Biochemist: The target is a bacterial restriction endonuclease, and the binder is a nanobody.

Target sequence: MYDFKELDNKEFELITRDLLQEEFGINFQTFAAGKDQGIDCLFSVDNNYEIVVQCKHYRNSNFSVLFNKLKKEELKKIKRIKPKRYILVTSLDLTLNNKQKILELFEGLIKDLSDIIDFNSLNNLLNNFPQVKKNYLKLWIKDSDYLEHLLGRQTHNKSKIKLSYF

Starting nanobody: QVQLVESGGGLVQPGGSLRLSCAASGFTVPIQLMYWVRQAPGKGPEWLSHMGMVLGFTKYTDSVKGRFTISRDNAKNTLYLQMNSLKPDDTAVYYCVARVYDGEIVYYWGQGTQVTVSS

A model of the two together, with the target as the first chain:
């Protein structure tokens, strides 16, 4: 399990963007217009900005701090954006009850529990996309298994055929 | 030895349905994404759909949205493409493709399965 506590908020946003771009196969970016309105979100560029991702990185806080922030401040901002799909990403380890409370708070905006991406979901993404880890030095220096993988890698039945119109 | 085996192709009338399967085996690293790609006679390959293997996100090209559905069975390590409302323009060889990372991005292709839509 990787410890996100050494990342600052911007680094956490960037690794989240990179992981989701790989998993979704679409591009995300922030916009100046969103920041001007106090909205610090990633927007899906390749599907007409229909998906909005919000990152909430906490080093020393708990679910109550996150939930109060969402309830008092973030919900009204997201309702103003009116995305087709809202995805919440947090460095916190959330219980099923925590995720259910968030789902109820954002009724109609969050599709289901899989759109609440917590500490465990982020680690699953990191394990599936090791090419992302290598770009974030703070993570892979502490990961001896990842270092062993890089040193012992082998090539099996490779193809250089590129997909057109990707 | 990595292997992707497509099946379920065949001859079908316009408006009909087919379900393609792709069985994956022999991978020593995680599959990151899986794709369906088709190639009609005399044309280049056309990407149709893909699925992320962690969160299950799916995306489709416009020409198949609403008619084709990508899905998977993790227990059988099998990807599916449900094709409904088939048209003569859907006639092609259909390929399953798996993306992995093993020091570099590598794509593995199956042998393909023929789909023919004609009266």
């Amino acid at each position: 399990m990787y410890d996100f506590k050494e990342l600052d908020n911007k680094e956490f946003e960037l690794i989240t963007r990179d992981l989701l771009q790989e998993e979704f196969g679409i591009n995300f970016q922030t916009f100046a217009a969103g920041k001007d309105q106090g909205i610090d979100c990633l927007f899906s560029v390749d599907n007409n900005y229909e998906i909005v991702v919000q990152c909430k990185h906490y080093r020393n806080s708990n679910f109550s701090v996150l939930f109060n922030k969402l309830k008092k401040e973030e919900l009204k901002k997201i309702k103003r954006i009116k995305p087709k799909r809202y995805i919440l990403v947090t460095s916190l380890d959330l219980t099923l009850n925590n995720k259910q409370k968030i789902l109820e708070l954002f009724e109609g905006l969050i599709k289901d529990l899989s759109d609440i991406i917590d500490f465990n979901s982020l680690n699953n993404l990191l394990n599936n996309f090791p090419q992302v880890k290598k770009n974030y030095l703070k993570l892979w220096i502490k990961d001896s298994d990842y270092l062993e993988h890089l040193l012992g890698r082998q090539t099996h039945n490779k193809s250089k055929i590129k997909l057109s119109y990707f | 030895q990595v292997q992707l085996v497509e099946s379920g192709g065949g001859l079908v009338q316009p408006g009909g349905s087919l379900r393609l399967s792709c069985a994956a085996s022999g991978f020593t690293v995680p599959i990151q994404l899986m794709y369906w790609v088709r190639q009609a006679p005399g044309k280049g390959p056309e990407w149709l759909s893909h699925m992320g293997m962690v969160l299950g996100f799916t995306k489709y090209t416009d020409s198949v949205k609403g008619r084709f559905t990508i899905s998977r069975d993790n227990a059988k390590n099998t990807l599916y493409l449900q094709m409904n409302s088939l048209k003569p323009d859907d006639t092609a060889v259909y390929y399953c493709v798996a993306r992995v990372y093993d020091g570099e991005i590598v794509y593995y292709w199956g042998q393909g399965t023929q789909v023919t839509v004609s009266s």

Where do they meet?

Structural biologist: On the target's helical stretches around E23 and F24 and from N124 to K134, with I26 and I51 nearby. Numbering is sequential along each chain, not an antibody scheme. Structures and outcomes are computed, not measured, with each effect drawn from a prediction model's interface score.

Biochemist: Each candidate edits the working design, the best nanobody so far. What does L55→I do in CDR2?

Structural biologist: It is superior by the score and is kept. Isoleucine retains leucine's backbone hydrogen bond to target E23 and its packing against E23, F24 and L125, and also reaches I117. Its branching probably suits this largely hydrophobic patch.

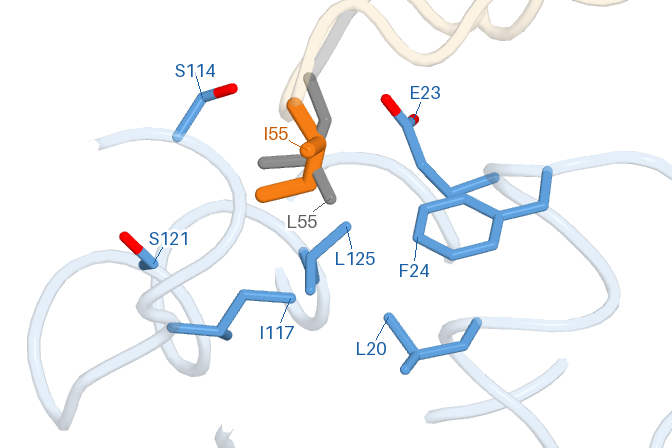
L55→I, with the old side chain gray, the new one orange, and target residues including F24, I117 and L125 blue. The close-ups each come from a single predicted structure, whose polar contacts are dashed; the text follows the consensus of the predictions, so the two can differ.

Biochemist: And I55→W?

Structural biologist: The modelled interface deteriorates sharply. The nanobody can no longer be placed reliably, perhaps because an indole is too big for the space isoleucine fills.

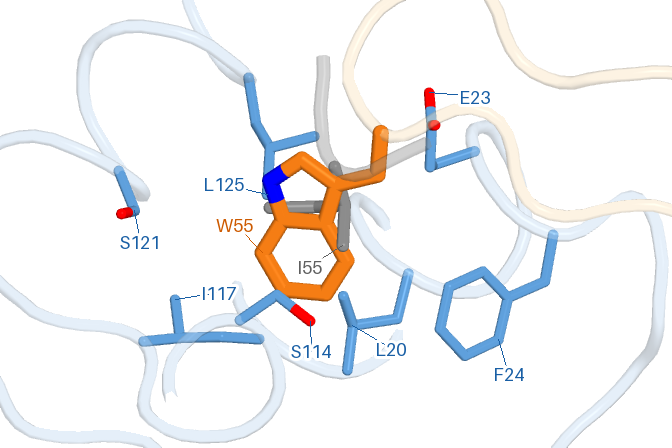
I55→W beside target F24, I117 and L125.

Biochemist: What about Y101→D in CDR3?

Structural biologist: It is expected to hurt badly. Tyrosine lies against target P130 and Q131, whereas aspartate yields no convincing arrangement. A short, charged group probably cannot replace the ring's broad surface.

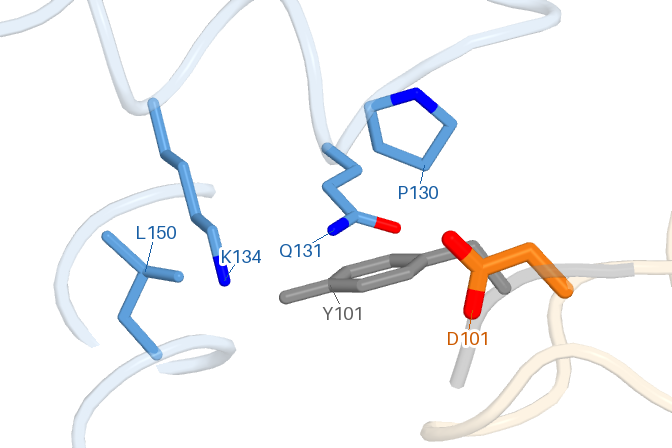
Y101→D near target P130, Q131 and K134.

Biochemist: How does F57→Y + Y107→I fare?

Structural biologist: It is far inferior by the score. Residue 57 still meets target F24, I51 and R85, while residue 107 keeps target L163 but loses K162. Either that loss or the new hydroxyl could be responsible.

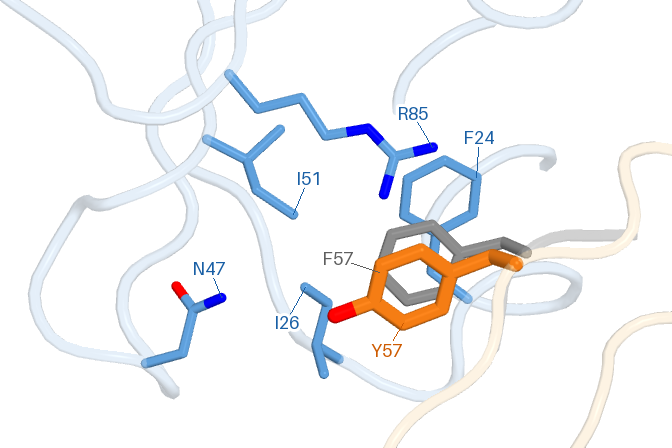
F57→Y with target F24, I51 and R85.

Biochemist: And G52→D in CDR2?

Structural biologist: The modelled interface deteriorates greatly. Glycine only grazes target E23; aspartate finds no consistent partner, and the nanobody sits differently. Added bulk or repulsion from E23 may be the cause.

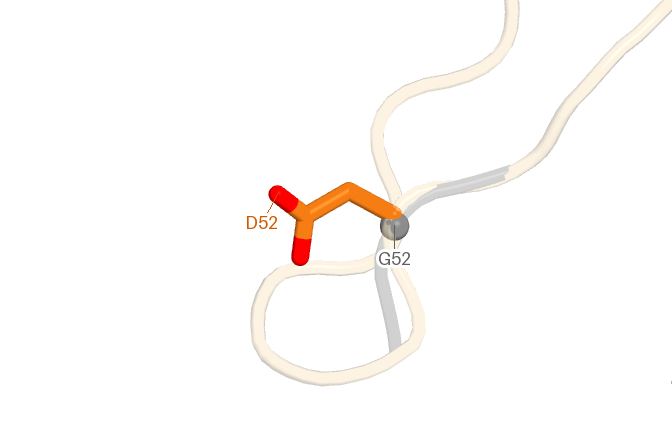
G52→D, with the old binder laid onto the new pose.

Biochemist: What comes of L33→V + F57→P?

Structural biologist: The pair is expected to hurt severely. Beforehand, L33 in CDR1 rests on target F129, and F57 on target F24, I51 and R85; afterwards, no dependable complex emerges. Proline removes an aromatic ring and constrains the backbone, but valine's shorter reach could also matter.

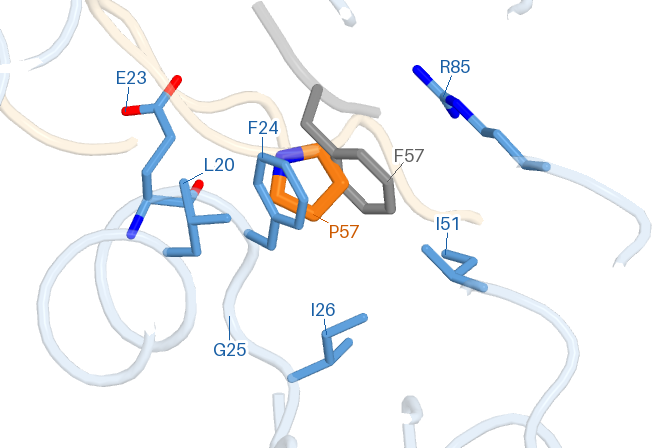
F57→P laid onto the earlier pose, near target F24, I51 and R85.

Biochemist: What about Y108→K in CDR3?

Structural biologist: The modelled interface improves, so K108 joins I55 in the working design. The nanobody shifts, but neither residue touches the target consistently, leaving the gain unexplained by contacts.

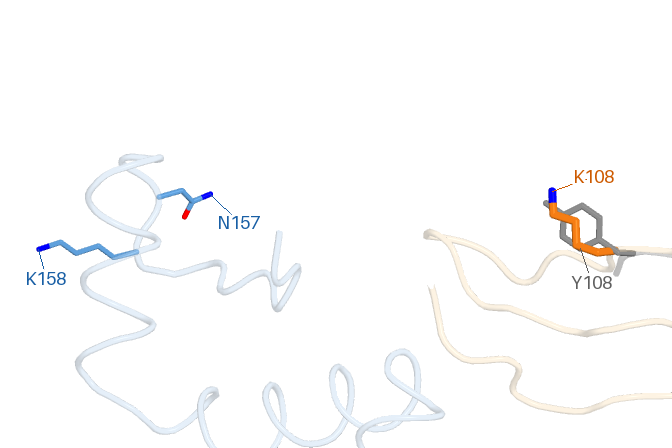
Y108→K with target N157 and K158.

Biochemist: And I55→N?

Structural biologist: That candidate is much inferior by the score, and its placement is uncertain. Asparagine is close to isoleucine in size, so the likely trouble is a polar amide facing target F24, I117 and L125.

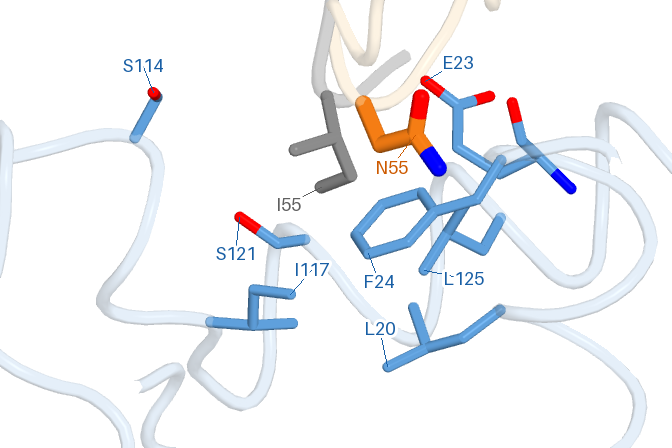
I55→N laid onto the earlier pose, beside target F24, I117 and L125.

Biochemist: How about I55→T + F57→W?

Structural biologist: It is inferior by the score. Threonine adds a hydrogen bond to target E23 but gives up F24, I117 and L125, while tryptophan adds target I26. The nanobody moves, and its M53 and G56 lose their backbone bonds to E23. The losses apparently outweigh the gains, though neither edit is isolated.

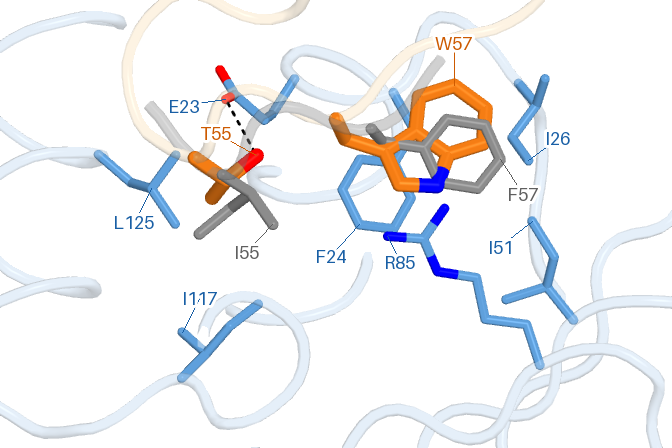
I55→T + F57→W among target E23, F24, I26 and I51.

Biochemist: What does Q32→N + I55→F do?

Structural biologist: The modelled interface deteriorates steeply, leaving no trustworthy pose. In the working design, Q32 in CDR1 hydrogen-bonds to target Q131 and the N128 backbone, and leans on F129. Asparagine may fall short of these partners, or phenylalanine may crowd the patch that holds isoleucine.

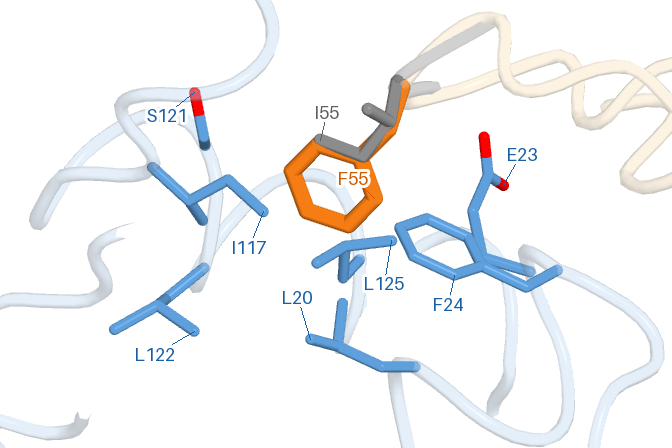
I55→F laid onto the earlier pose, near target F24, I117 and L125.

Biochemist: And L33→R + I105→F?

Structural biologist: Together they are expected to help, and both are carried forward. Residue 33 trades target F129 for a hydrogen bond to the E22 backbone and contact with G25, which suits arginine's long, hydrogen-donating side chain. In CDR3, phenylalanine settles against target Q131, which isoleucine only brushes, though the nanobody's Y101 loses target P130. The credit cannot be divided between the edits.

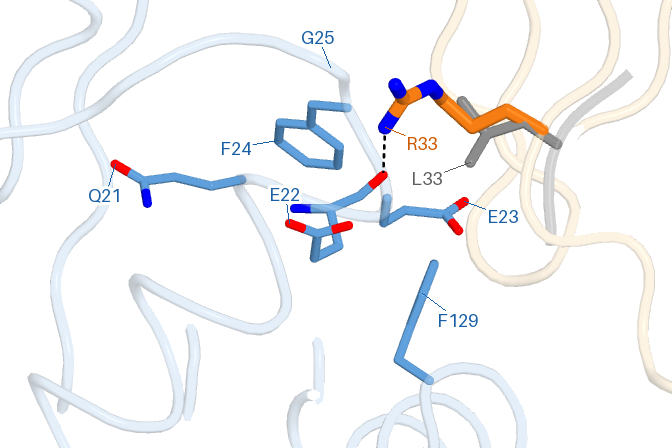
L33→R with target E22, G25 and F129.

Biochemist: What about R99→Q in CDR3?

Structural biologist: By the score, it is far inferior. Arginine forms a salt bridge with target E22, which neutral glutamine cannot, and the prediction settles on no clear binding mode.

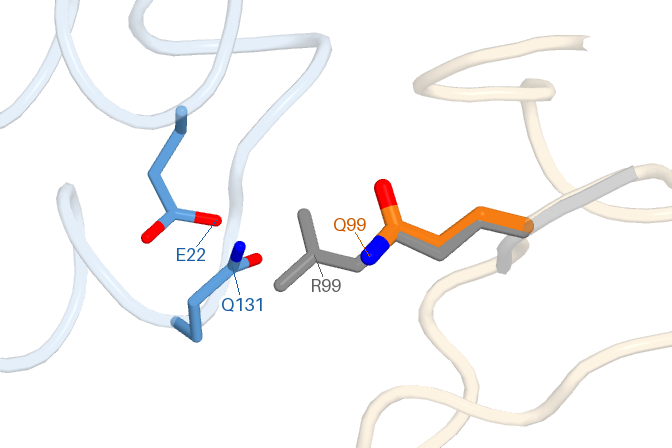
R99→Q laid onto the earlier pose, near target E22 and Q131.

Biochemist: How does Q32→L + K59→M fare?

Structural biologist: It is expected to hurt considerably. Leucine keeps target F129 but loses glutamine's hydrogen bonds, and the nanobody's I31 loses its backbone bond to target N128. In CDR2, methionine keeps target I26 and adds Y49 and I51, while F57 gains target I87. The extra packing seems not to repay the lost polar contacts.

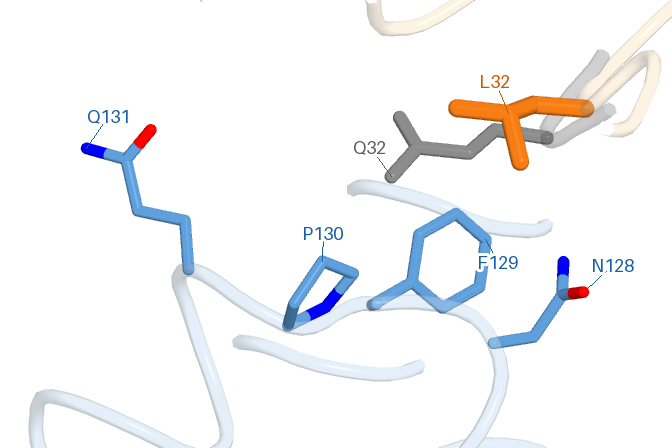
Q32→L beside target N128, F129 and Q131.

Biochemist: And F57→E?

Structural biologist: The modelled interface deteriorates markedly, with no credible placement. A carboxylate is probably a poor substitute for a ring against hydrophobic target F24 and I51, even with R85 nearby.

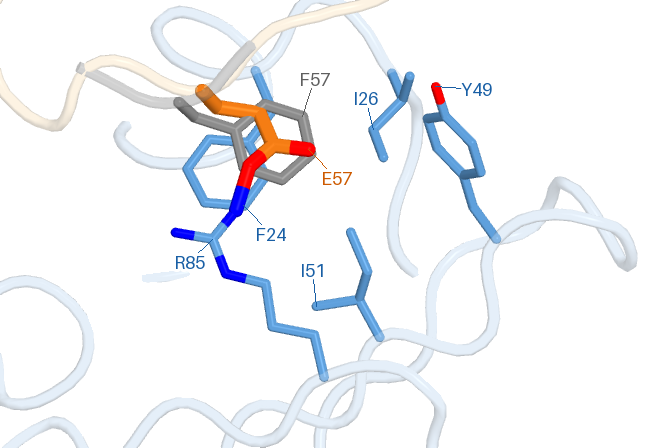
F57→E with target F24, I51 and R85.

Biochemist: What does R99→F do?

Structural biologist: It is expected to hurt greatly, and the complex is again ill-defined. Like glutamine, phenylalanine offers target E22 no positive charge, which suggests the salt bridge matters.

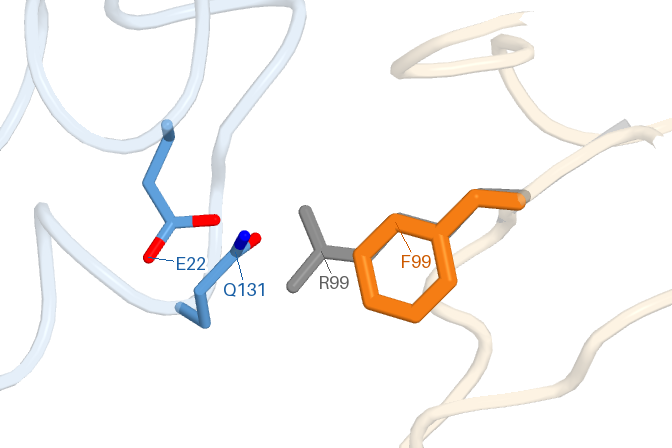
R99→F near target E22 and Q131.

Biochemist: And Y101→R?

Structural biologist: This candidate is inferior by a wide margin in the score. Arginine still touches target Q131 but loses tyrosine's hydrogen bond to K134, which may repel it. The nanobody's I31 and Q32 also lose their bonds to target N128 and Q131, respectively.

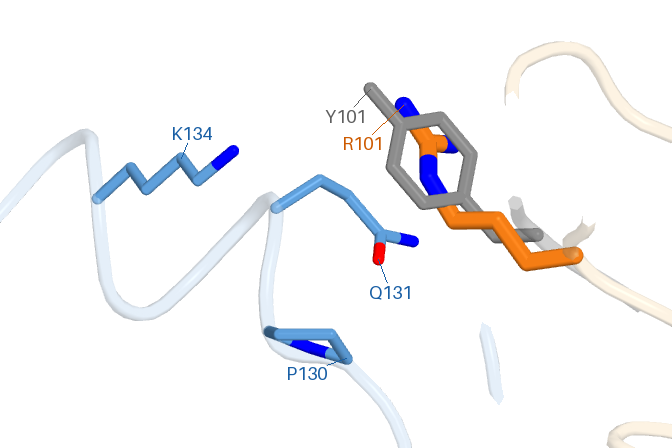
Y101→R beside target P130, Q131 and K134.

Biochemist: Which design is best overall?

Structural biologist: The one carrying L33→R + L55→I + I105→F + Y108→K. It is far superior to the start by the score, and its interface is confidently predicted.

Its sequence: QVQLVESGGGLVQPGGSLRLSCAASGFTVPIQRMYWVRQAPGKGPEWLSHMGMVIGFTKYTDSVKGRFTISRDNAKNTLYLQMNSLKPDDTAVYYCVARVYDGEFVYKWGQGTQVTVSS

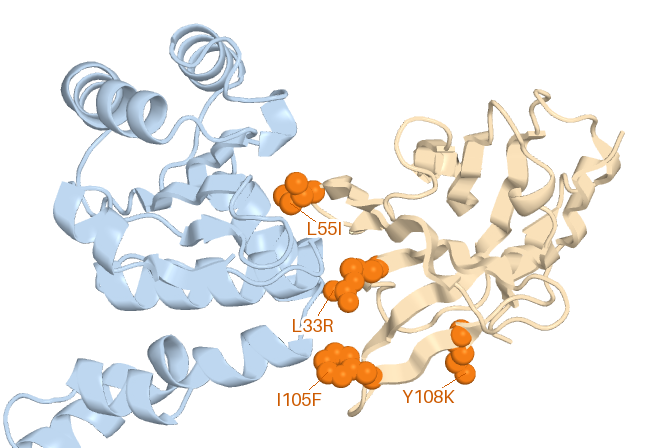
The final complex, target pale blue and binder pale orange, with side chains that differ from the start as orange spheres.

Biochemist: So what does this target want from a binder?

Structural biologist: The predictions favor a CDR2 whose backbone, from 53 to 56, hydrogen-bonds to target E23, with glycine left at 52. They favor a medium-sized aliphatic side chain at 55, preferably isoleucine, against target F24, I117 and L125, and phenylalanine at 57 against target F24 and I51.

Around that core, they favor specific polar partners: glutamine at 32 for target N128 and Q131, arginine at 99 for target E22, and tyrosine at 101 for target Q131 and K134. The nanobody's R33 and F105 are supported as a pair, and K108 without an evident contact.

They argue against very bulky or polar residues at 55, acidic ones at 52 or 57, either charge at 101, and giving up the positive charge at 99. Nor do they reward trading the hydrogen bonds at 32 for more packing elsewhere.